# Mutating a nanobody against a DUF2019 domain protein

The target is a DUF2019 domain-containing protein from Bacillales: MKNDELIEEYVSLIIEQGKAFEDANDKLNNKLDSRAEKIFEKISKSNQLKKMIMYLNHENDYVKFAVASKVYSFEPELSKEALKKVADGDSLLKMVVEITLNEINN

The starting binder is a nanobody, numbered sequentially along its chain: EVQLVESGGGLVQPGGSLRLSCAASGYTSSILGMGWYRQAPGKGREFVAAIITPDNISYADSVKGRFTISRDNSKNTVYLQMNSLRAEDTAVYYCAAVIRVGKINFYWGQGTQVTVSS

Predicted structure:
Amino acid sequence: MKNDELIEEYVSLIIEQGKAFEDANDKLNNKLDSRAEKIFEKISKSNQLKKMIMYLNHENDYVKFAVASKVYSFEPELSKEALKKVADGDSLLKMVVEITLNEINN
Amino acid sequence: EVQLVESGGGLVQPGGSLRLSCAASGYTSSILGMGWYRQAPGKGREFVAAIITPDNISYADSVKGRFTISRDNSKNTVYLQMNSLRAEDTAVYYCAAVIRVGKINFYWGQGTQVTVSS
């Protein structure tokens, strides 16, 4: 498997999950969440977490949010910067990201 | 079993005002934030306003200065005062809430129609 294959699969699932969220499709959203978490476990166990940092700059706001949540513990400043960019936009994630930033700064 | 119920929508002339309300029910844990989104015909949903704390309120640029969000925590109710309404404000307005029920969860209301027409 290519070095980036797991991360690319994760990102693809997060993008699809974002669409399910926008459509209020809770069943699909939950299914995609479960699949994405399984891929993340493989990324973590294969020592590829640091490769995810570059995706904090991804154009898709759901990818920014998901990756920031996963890498925050070892890249807190870059993760906060990505979250602030999502919050400054007009995405549907705005309220969730503002709440996340509020909890982080406590 | 969390439910968000919107009210206060209707038909109004340009320049008019409406006050939307949204009450949350059926939950046993804390509401972390509440807000309003809207969807015009043939378009995607867009953010309108959110209130997380009395000191953390945000608005979409298109509504700043015209809309005011407020919250009554004793009733788990959020309000949207909409002044100086324009035709482009015509949309279904959706209440949304972020509530911790084990994990952080996002809930949509059913929506209330606002129509601005002469």
């Amino acid at each position: 498997m290519k070095n980036d294959e797991l991360i690319e699969e994760y990102v693809s699932l997060i993008i699809e999950q974002g669409k399910a969220f926008e459509d209020a499709n809770d069943k699909l959203n939950n299914k995609l969440d479960s699949r994405a978490e399984k891929i993340f476990e493989k990324i973590s166990k294969s020592n590829q977490l640091k490769k995810m940092i570059m995706y904090l700059n991804h154009e898709n706001d759901y990818v920014k949010f998901a990756v920031a949540s996963k890498v925050y513990s070892f890249e807190p400043e870059l993760s906060k910067e990505a979250l602030k960019k999502v919050a400054d936009g007009d995405s549907l994630l705005k309220m969730v990201v503002e709440i996340t930033l509020n909890e982080i700064n406590n | 079993e969390v439910q968000l119920v919107e009210s206060g929508g209707g038909l109004v002339q340009p320049g008019g005002s409406l006050r939307l309300s949204c009450a949350a029910s059926g939950y046993t844990s804390s509401i972390l934030g509440m807000g309003w989104y809207r969807q015009a015909p043939g378009k995607g949903r867009e953010f309108v306003a959110a209130i997380i704390t009395p000191d953390n309120i945000s608005y979409a640029d298109s509504v700043k200065g015209r809309f005011t969000i407020s919250r009554d925590n004793s009733k788990n109710t959020v309000y949207l005062q909409m002044n100086s309404l324009r035709a482009e404000d015509t949309a279904v307005y959706y209440c949304a809430a972020v509530i911790r029920v084990g994990k952080i969860n996002f809930y949509w209301g059913q929506g209330t129609q606002v129509t601005v027409s002469s």

All structures and effects on binding described here come from computational prediction, and none from a laboratory measurement.

## 1. Ala96 to Val

Mutating Ala96 to Val in the binder's CDR3 seems to hurt predicted binding. Alanine only grazes target Met95, whereas valine rests against it, and binder Phe106 loses its own contact with that methionine. I suspect the branched side chain crowds its neighbours. The starting design remains the parent.

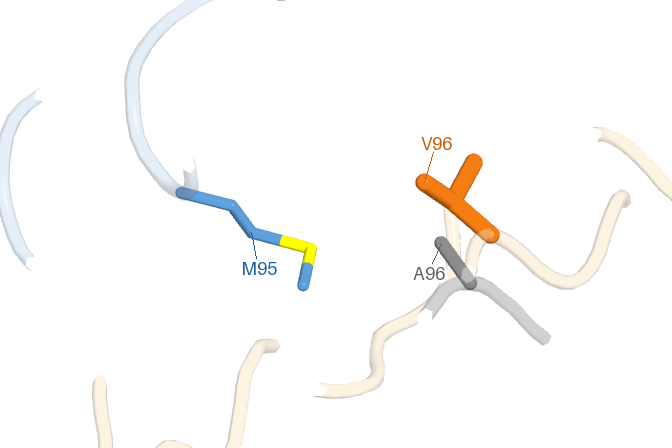
Ala96 to Val, with the old side chain in gray, the new one in orange and target Met95 in blue. Dashes in these pictures mark polar contacts in a single prediction; the description keeps to bonds found in a majority of the models.

## 2. Asn56 to Tyr and Ile104 to Leu

As a result of Asn56 to Tyr and Ile104 to Leu, predicted affinity increases. In CDR2, the asparagine hardly reaches target Glu98, while the broader tyrosine lies against both Glu98 and Asn102. In CDR3, isoleucine brushes target Glu103, and leucine extends that light contact to Val96, Ile99 and Thr100. Binder Lys103 also gains a salt bridge to target Asp33. I cannot divide the credit, and both mutations enter the new parent.

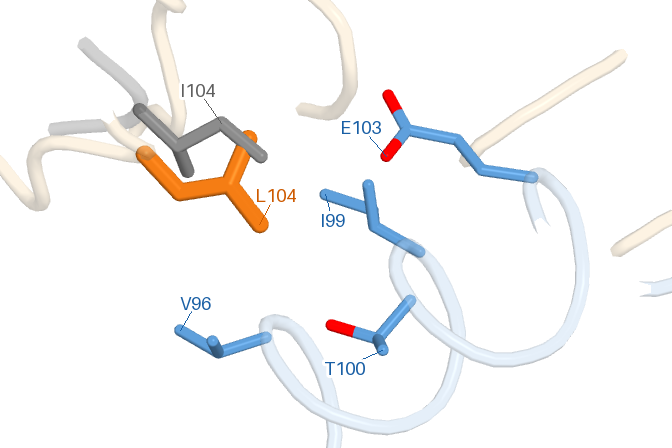
Ile104 to Leu, with target Val96, Ile99, Thr100 and Glu103.

## 3. Ser29 to Thr

The Ser29 to Thr form of the binder is predicted to grip the target about as tightly as the parent. Neither side chain at this CDR1 position makes a lasting contact, which probably explains the indifference. Binder Trp108 comes away from target Phe21 at no evident cost. The parent is kept.

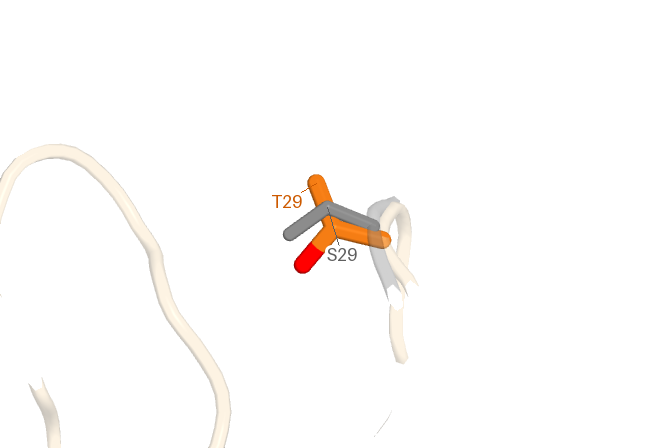
Ser29 to Thr, with no target residue near enough to draw.

## 4. Leu32 to Arg and Phe106 to Leu

If I had to sum up the prediction for Leu32 to Arg with Phe106 to Leu in a word, it would be better. In CDR1, position 32 trades a hydrophobic contact with target Ile99 for a salt bridge to Glu103. In CDR3, Leu106 keeps the phenylalanine's contacts with target Phe21 and Val96 but gives up Met95.

The binder also shifts on the target. Its framework Tyr37 now lies against target Met95 and hydrogen bonds to that residue's backbone, and its Phe47 forms a main-chain hydrogen bond with target Asp90. Binder Arg100 loses its bridge to target Glu103, and binder Trp108 leaves target Phe21 and Ala24. The gain may owe as much to this reseating as to either side chain. This variant becomes the parent.

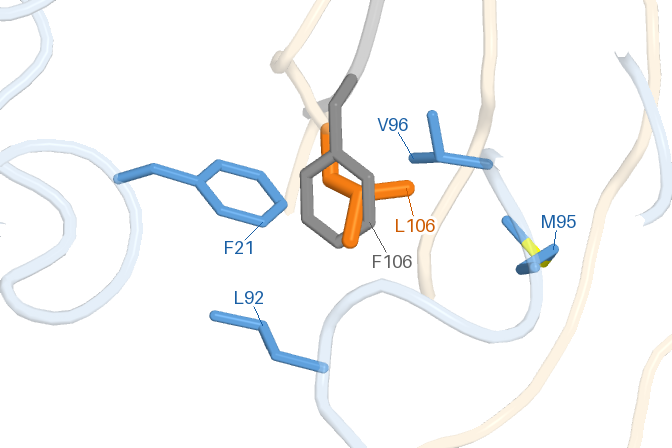
Phe106 to Leu, with target Phe21, Leu92, Met95 and Val96.

## 5. Leu106 to Met

Leu106 to Met seems not to matter for predicted binding. The flexible methionine retains leucine's contacts with target Phe21 and Val96 and adds Leu92 and Met95, while binder Ala60 loses touch with target Asp90. This greasy patch apparently accepts either side chain, and the parent keeps leucine.

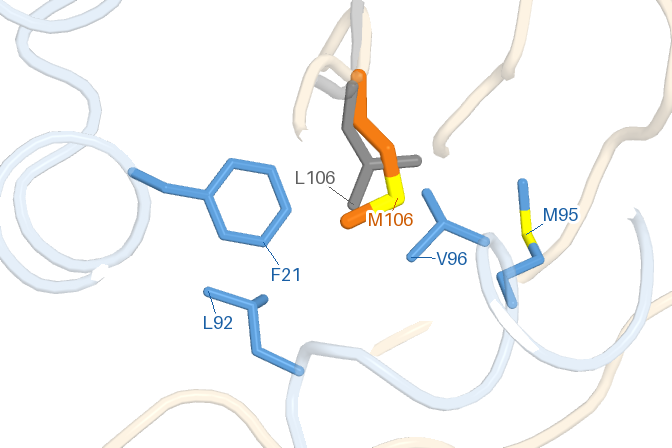
Leu106 to Met, with target Phe21, Leu92, Met95 and Val96.

## 6. Thr53 to Ser and Tyr56 to Gln

With Thr53 to Ser and Tyr56 to Gln, both in CDR2, computed affinity holds. Serine drops threonine's faint contact with target Asn102. Glutamine gives up the tyrosine's packing against target Glu98 but stays on Asn102 and hydrogen bonds to it, plausibly an even exchange on a polar surface. Neither mutation is retained.

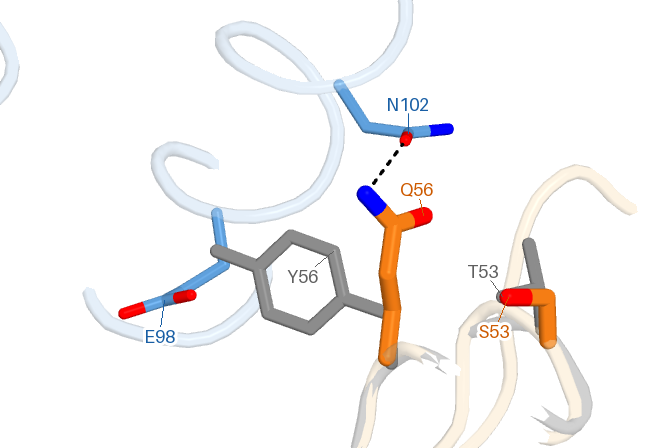
Tyr56 to Gln and Thr53 to Ser, with target Glu98 and Asn102.

## 7. Val98 to Tyr and Leu106 to Thr

The binder carrying Val98 to Tyr and Leu106 to Thr is predicted to grip far less tightly. Its valine sits against target Met95, Val96 and Ile99, and the bulkier tyrosine loses Met95. Where leucine presses on target Phe21 and Val96, the small, polar threonine merely skims Phe21, Asp26 and Met95.

Binder Tyr37 also lets go of target Met95, and binder Phe47 loses its hydrogen bond to target Asp90, although binder Asn105 gains one to target Asn30. I read this as disruption of the hydrophobic centre by either or both mutations. The parent stands.

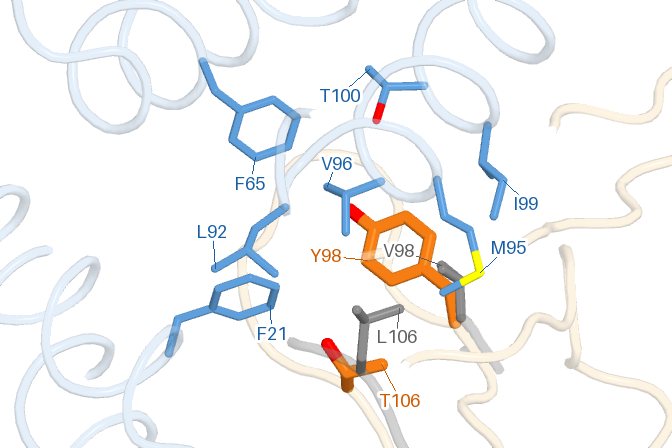
Val98 to Tyr and Leu106 to Thr, with target residues including Phe21, Met95, Val96 and Ile99.

## 8. Gly35 to Asp and Gly102 to Leu

For Gly35 to Asp with Gly102 to Leu, the prediction is, in short, much worse. In the parent, Gly35 lies just within reach of target Met95, and Gly102 of target Phe65, Ser69 and Thr100. The variant cannot be placed reliably on the target, so there are no new contacts to interpret. A charge beside methionine or bulk in place of glycine could each be responsible. Both glycines stay.

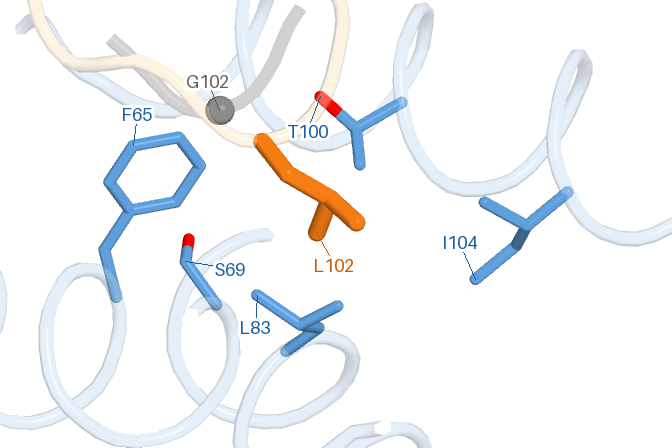
Gly102 to Leu, with target Phe65, Ser69, Leu83, Thr100 and Ile104.

## 9. Gly102 to Met and Leu104 to Glu

Gly102 to Met together with Leu104 to Glu seems to hurt predicted binding badly. Methionine turns glycine's light touches on target Ser69 and Thr100 into close packing, with a backbone hydrogen bond to Thr100. In the parent's present pose, Leu104 nestles among target Gln17, Tyr62, Phe65 and Leu93, its backbone bonded to target Asn29. Glutamate hydrogen bonds to target Gln17 and meets Phe21 and Tyr62, but loses Phe65, Leu93 and Asn29.

Binder Phe47 and Ala60 also part from target Asp90. A carboxylate probably suits this largely nonpolar site poorly, though the methionine may share the blame. The parent is unchanged.

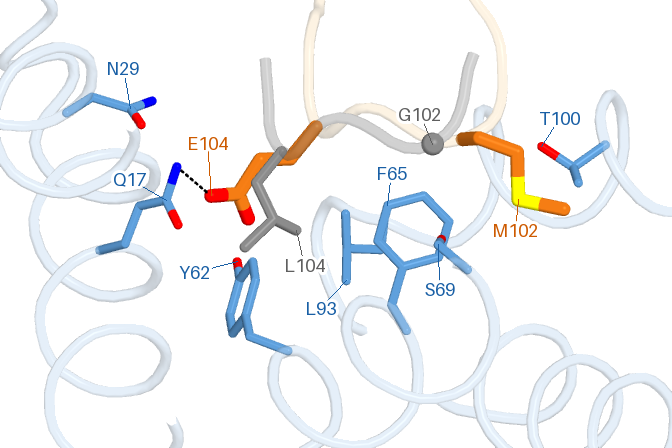
Leu104 to Glu and Gly102 to Met, with target Gln17, Asn29, Tyr62, Phe65, Ser69, Leu93 and Thr100.

## 10. Met34 to Val

After Met34 to Val in CDR1, modelled affinity stays about level. Both residues make only glancing contact with target Met95, so the interface seems to ask little of this side chain. The parent keeps methionine.

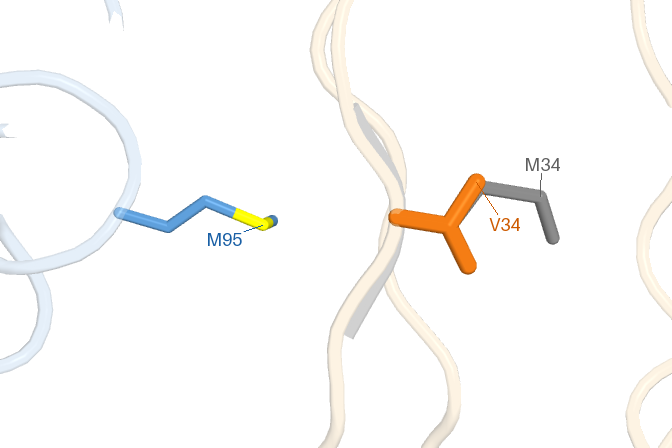
Met34 to Val, with target Met95.

## 11. Tyr56 to Lys and Leu106 to Met

The form with Tyr56 to Lys and Leu106 to Met is expected to hold the target about as tightly as the parent. Lysine abandons tyrosine's packing against target Glu98 and Asn102, only brushing the latter. Methionine again adds target Leu92 and Met95 to Phe21 and Val96. Since that mutation alone is neutral, I infer that the ring at binder position 56 is dispensable here. Neither is carried forward.

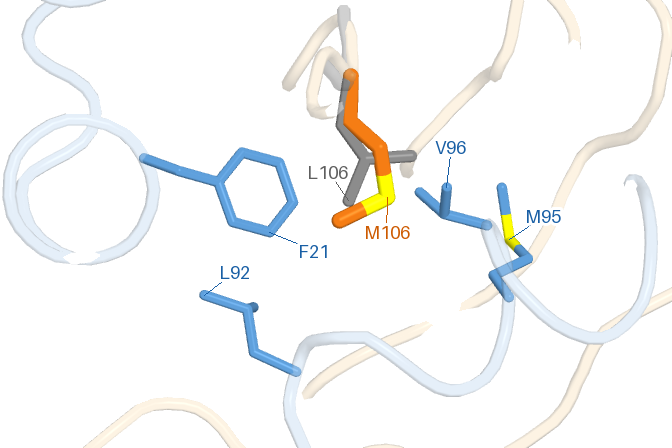
Leu106 to Met, with target Phe21, Leu92, Met95 and Val96.

## 12. Gly33 to Ala

My word for the predicted effect of Gly33 to Ala is better. Like glycine, this CDR1 alanine only grazes target Met95 and Ile99. Elsewhere, binder Phe47 leaves target Asp90 and makes its backbone hydrogen bond to Ser91 instead, and binder Ile52 loses target Asn102. These contacts do not really explain the gain, though alanine may steady the backbone. This variant is the new parent.

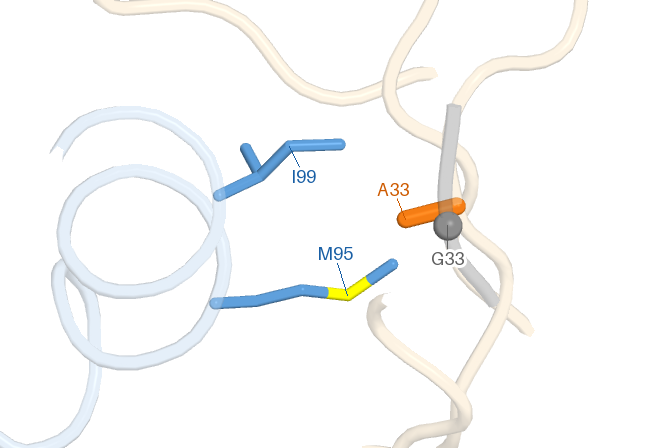
Gly33 to Ala, with target Met95 and Ile99.

## 13. Arg32 to Ala and Tyr56 to Gln

Arg32 to Ala with Tyr56 to Gln appears to weaken predicted binding. Alanine touches target Ile99 but cannot replace arginine's salt bridge to Glu103. Tyrosine in this parent both leans on and hydrogen bonds to target Glu98, while glutamine offers only hydrogen bonds, to Glu98 and Asn102. Binder Phe47 and Ser58 lose their bonds to target Ser91 and Glu98, respectively, despite some added CDR3 packing.

Because the glutamine is tolerated in variant 6, I suspect the missing salt bridge, although that comparison involves a different parent. Both mutations are dropped.

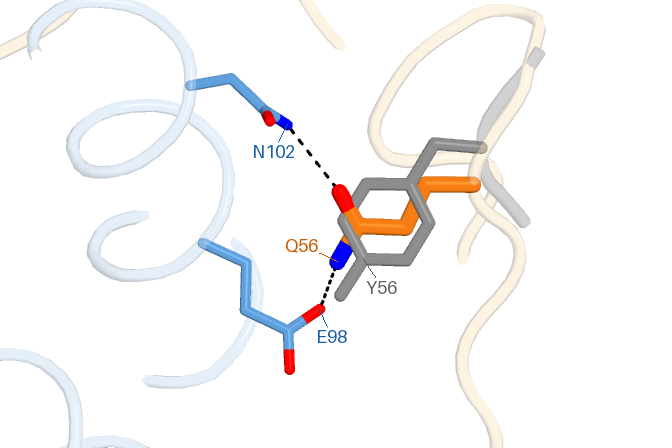
Tyr56 to Gln, with target Glu98 and Asn102.

## 14. Ser29 to Thr

When Ser29 to Thr is made in the current parent, predicted affinity holds. Once more neither residue settles against the target, so the extra methyl group presumably has nothing to engage. Serine stays.

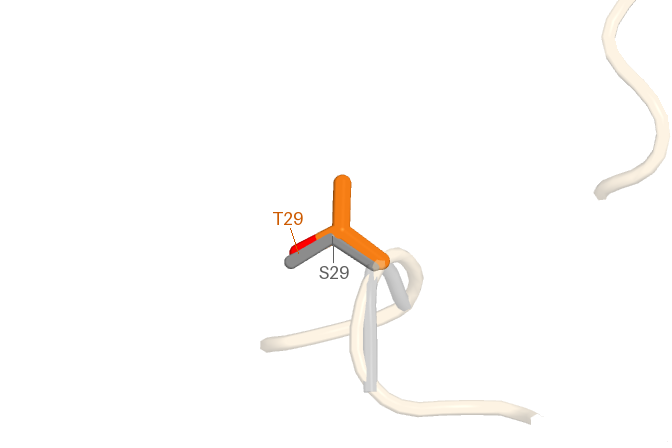
Ser29 to Thr, with no target residue close enough to show.

## 15. Leu104 to Gly and Leu106 to Met

The binder with Leu104 to Gly and Leu106 to Met has a far looser predicted grip. Glycine forfeits leucine's packing against target Gln17, Tyr62 and Phe65 and its backbone bond to Asn29, leaving a faint touch on Phe21. At position 106, leucine now contacts target Phe21, Met95 and Val96, but methionine keeps only Phe21.

Among other losses, binder Lys103 no longer pairs with target Glu37, and new packing elsewhere does not compensate. Methionine is tolerated in the earlier parent, so removing the Leu104 side chain is the likelier cause. The parent is retained.

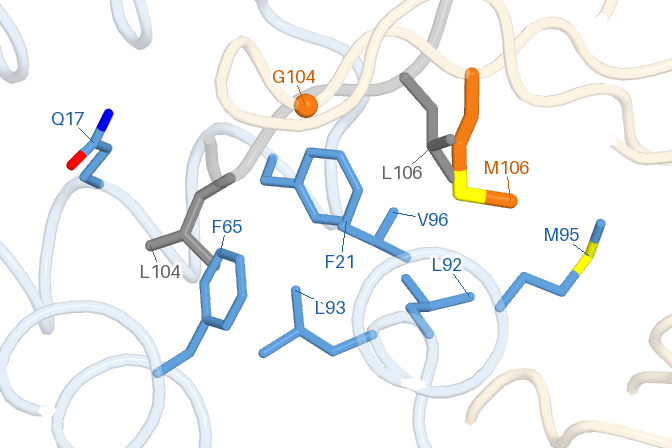
Leu104 to Gly and Leu106 to Met, with target residues including Gln17, Phe21, Phe65, Met95 and Val96.

## 16. Ala97 to Met and Lys103 to His

Ala97 to Met with Lys103 to His is, in a word, neutral for predicted binding. Position 97 scarcely meets target Met95 either way. Lysine forms salt bridges with target Asp33 and Glu37, but sits near the like charge of target Lys70. Histidine lies against both acids and hydrogen bonds to Asp33. Meanwhile, binder Arg100 gains a bridge to target Asp33, and binder Asn105 bonds to target Asn29 and Asn30, perhaps making up the difference. The parent does not change.

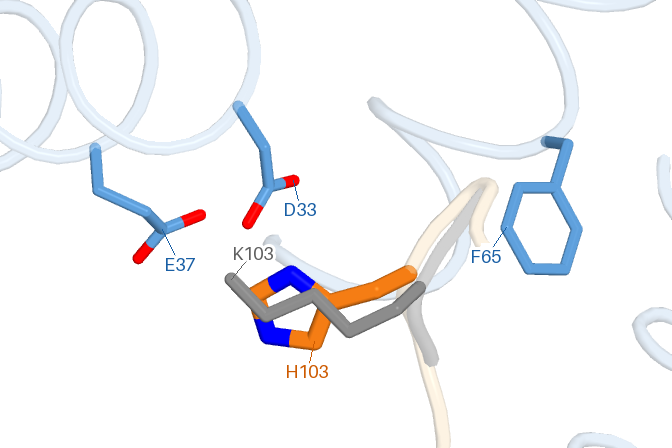
Lys103 to His, with target Asp33, Glu37 and Phe65.

## 17. Gly102 to Ser and Lys103 to Thr

Gly102 to Ser combined with Lys103 to Thr seems to harm modelled binding. Serine replaces glycine's light contacts with a backbone hydrogen bond to target Thr100. The short, uncharged threonine loses the bridges to target Asp33 and Glu37 and only brushes Phe65 and Val96. Binder Phe47 slips back from target Ser91 to Asp90. Leaving the acids without this partner is a plausible cost, but I cannot exclude the serine. Neither is kept.

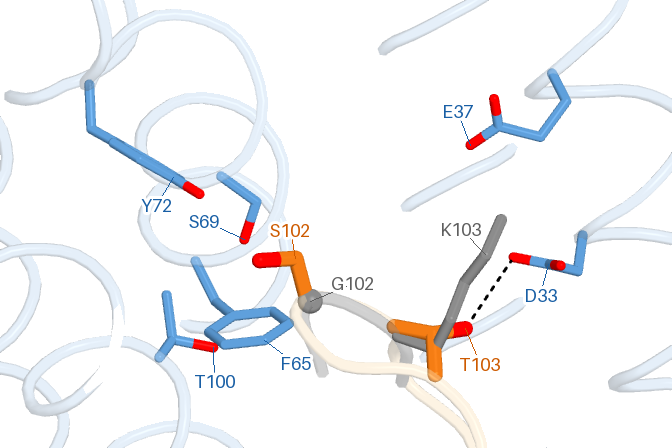
Lys103 to Thr and Gly102 to Ser, with target residues including Asp33, Glu37, Phe65 and Thr100.

## 18. Ala96 to Met and Lys103 to Arg

As a result of Ala96 to Met and Lys103 to Arg, predicted affinity falls sharply. Arginine preserves lysine's bridges to target Asp33 and Glu37, and methionine presses on target Met95, which alanine only grazes.

The framework contacts, however, rearrange. Binder Tyr37 and Phe47 lose their hydrogen bonds to target Met95 and Ser91, binder Trp108 leaves target Leu92, and binder Arg45 picks up target Ala24 and Asp26. Crowding at position 96 would fit variant 1, although the arginine is never tested alone. The parent stays.

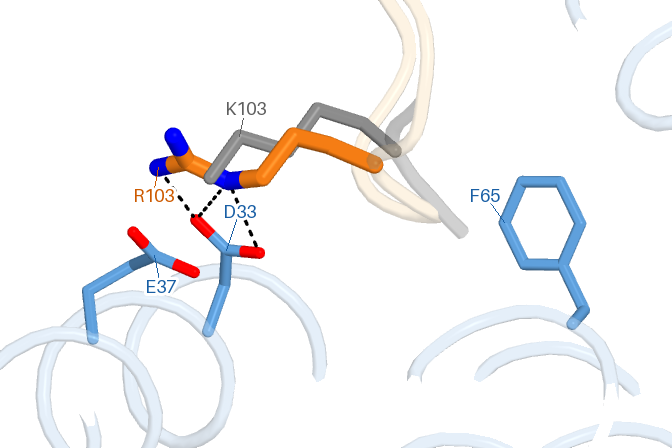
Lys103 to Arg, with target Asp33, Glu37 and Phe65.

## What the target wants from a binder

The best design is variant 12, predicted to bind far better than the start and modelled with a confident interface. It carries Leu32 to Arg, Gly33 to Ala, Asn56 to Tyr, Ile104 to Leu and Phe106 to Leu.

Its sequence is: EVQLVESGGGLVQPGGSLRLSCAASGYTSSIRAMGWYRQAPGKGREFVAAIITPDYISYADSVKGRFTISRDNSKNTVYLQMNSLRAEDTAVYYCAAVIRVGKLNLYWGQGTQVTVSS

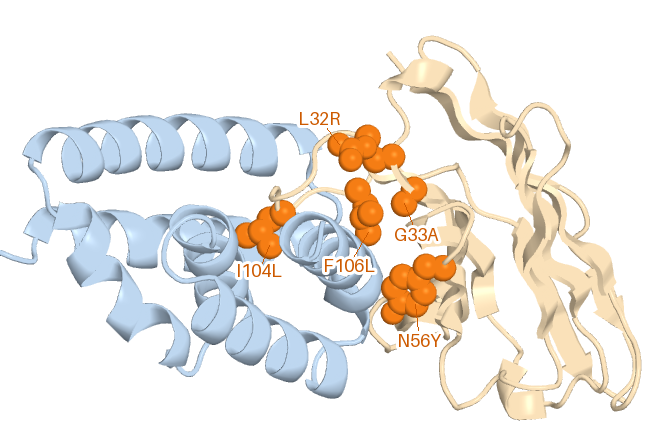
The final complex, with the target in pale blue, the binder in pale orange and side chains that differ from the start as orange spheres.

The predictions favor a hydrophobic centre over target Leu92, Met95, Val96, Ile99 and Phe21. Binder Tyr37, Phe47, Ala50, Ile52, Val98, Val101, Leu106 and Trp108 cover it, with Tyr37 also hydrogen bonding to the target backbone. Leucine or methionine serves at binder position 106, and leucine at 104 suits the neighbouring site at target Tyr62 and Phe65.

Around that centre, they favor partners for the target's acids: Arg32 for target Glu103, Tyr56 and Ser58 for target Glu98, and Lys103 for target Asp33 and Glu37. Binder position 56 appears to tolerate other polar residues, and 103 to tolerate histidine.

Small residues are favored at binder positions 33, where alanine beats glycine, and 96, where alanine beats valine. On the less direct evidence of paired mutations, I would keep Gly35, Val98 and Gly102, and avoid glycine or an acid at 104, threonine at 106, and short uncharged side chains at 32 and 103. Above all, the predictions argue against gaining a local contact at the expense of the binder's seating on target Leu92 and Met95.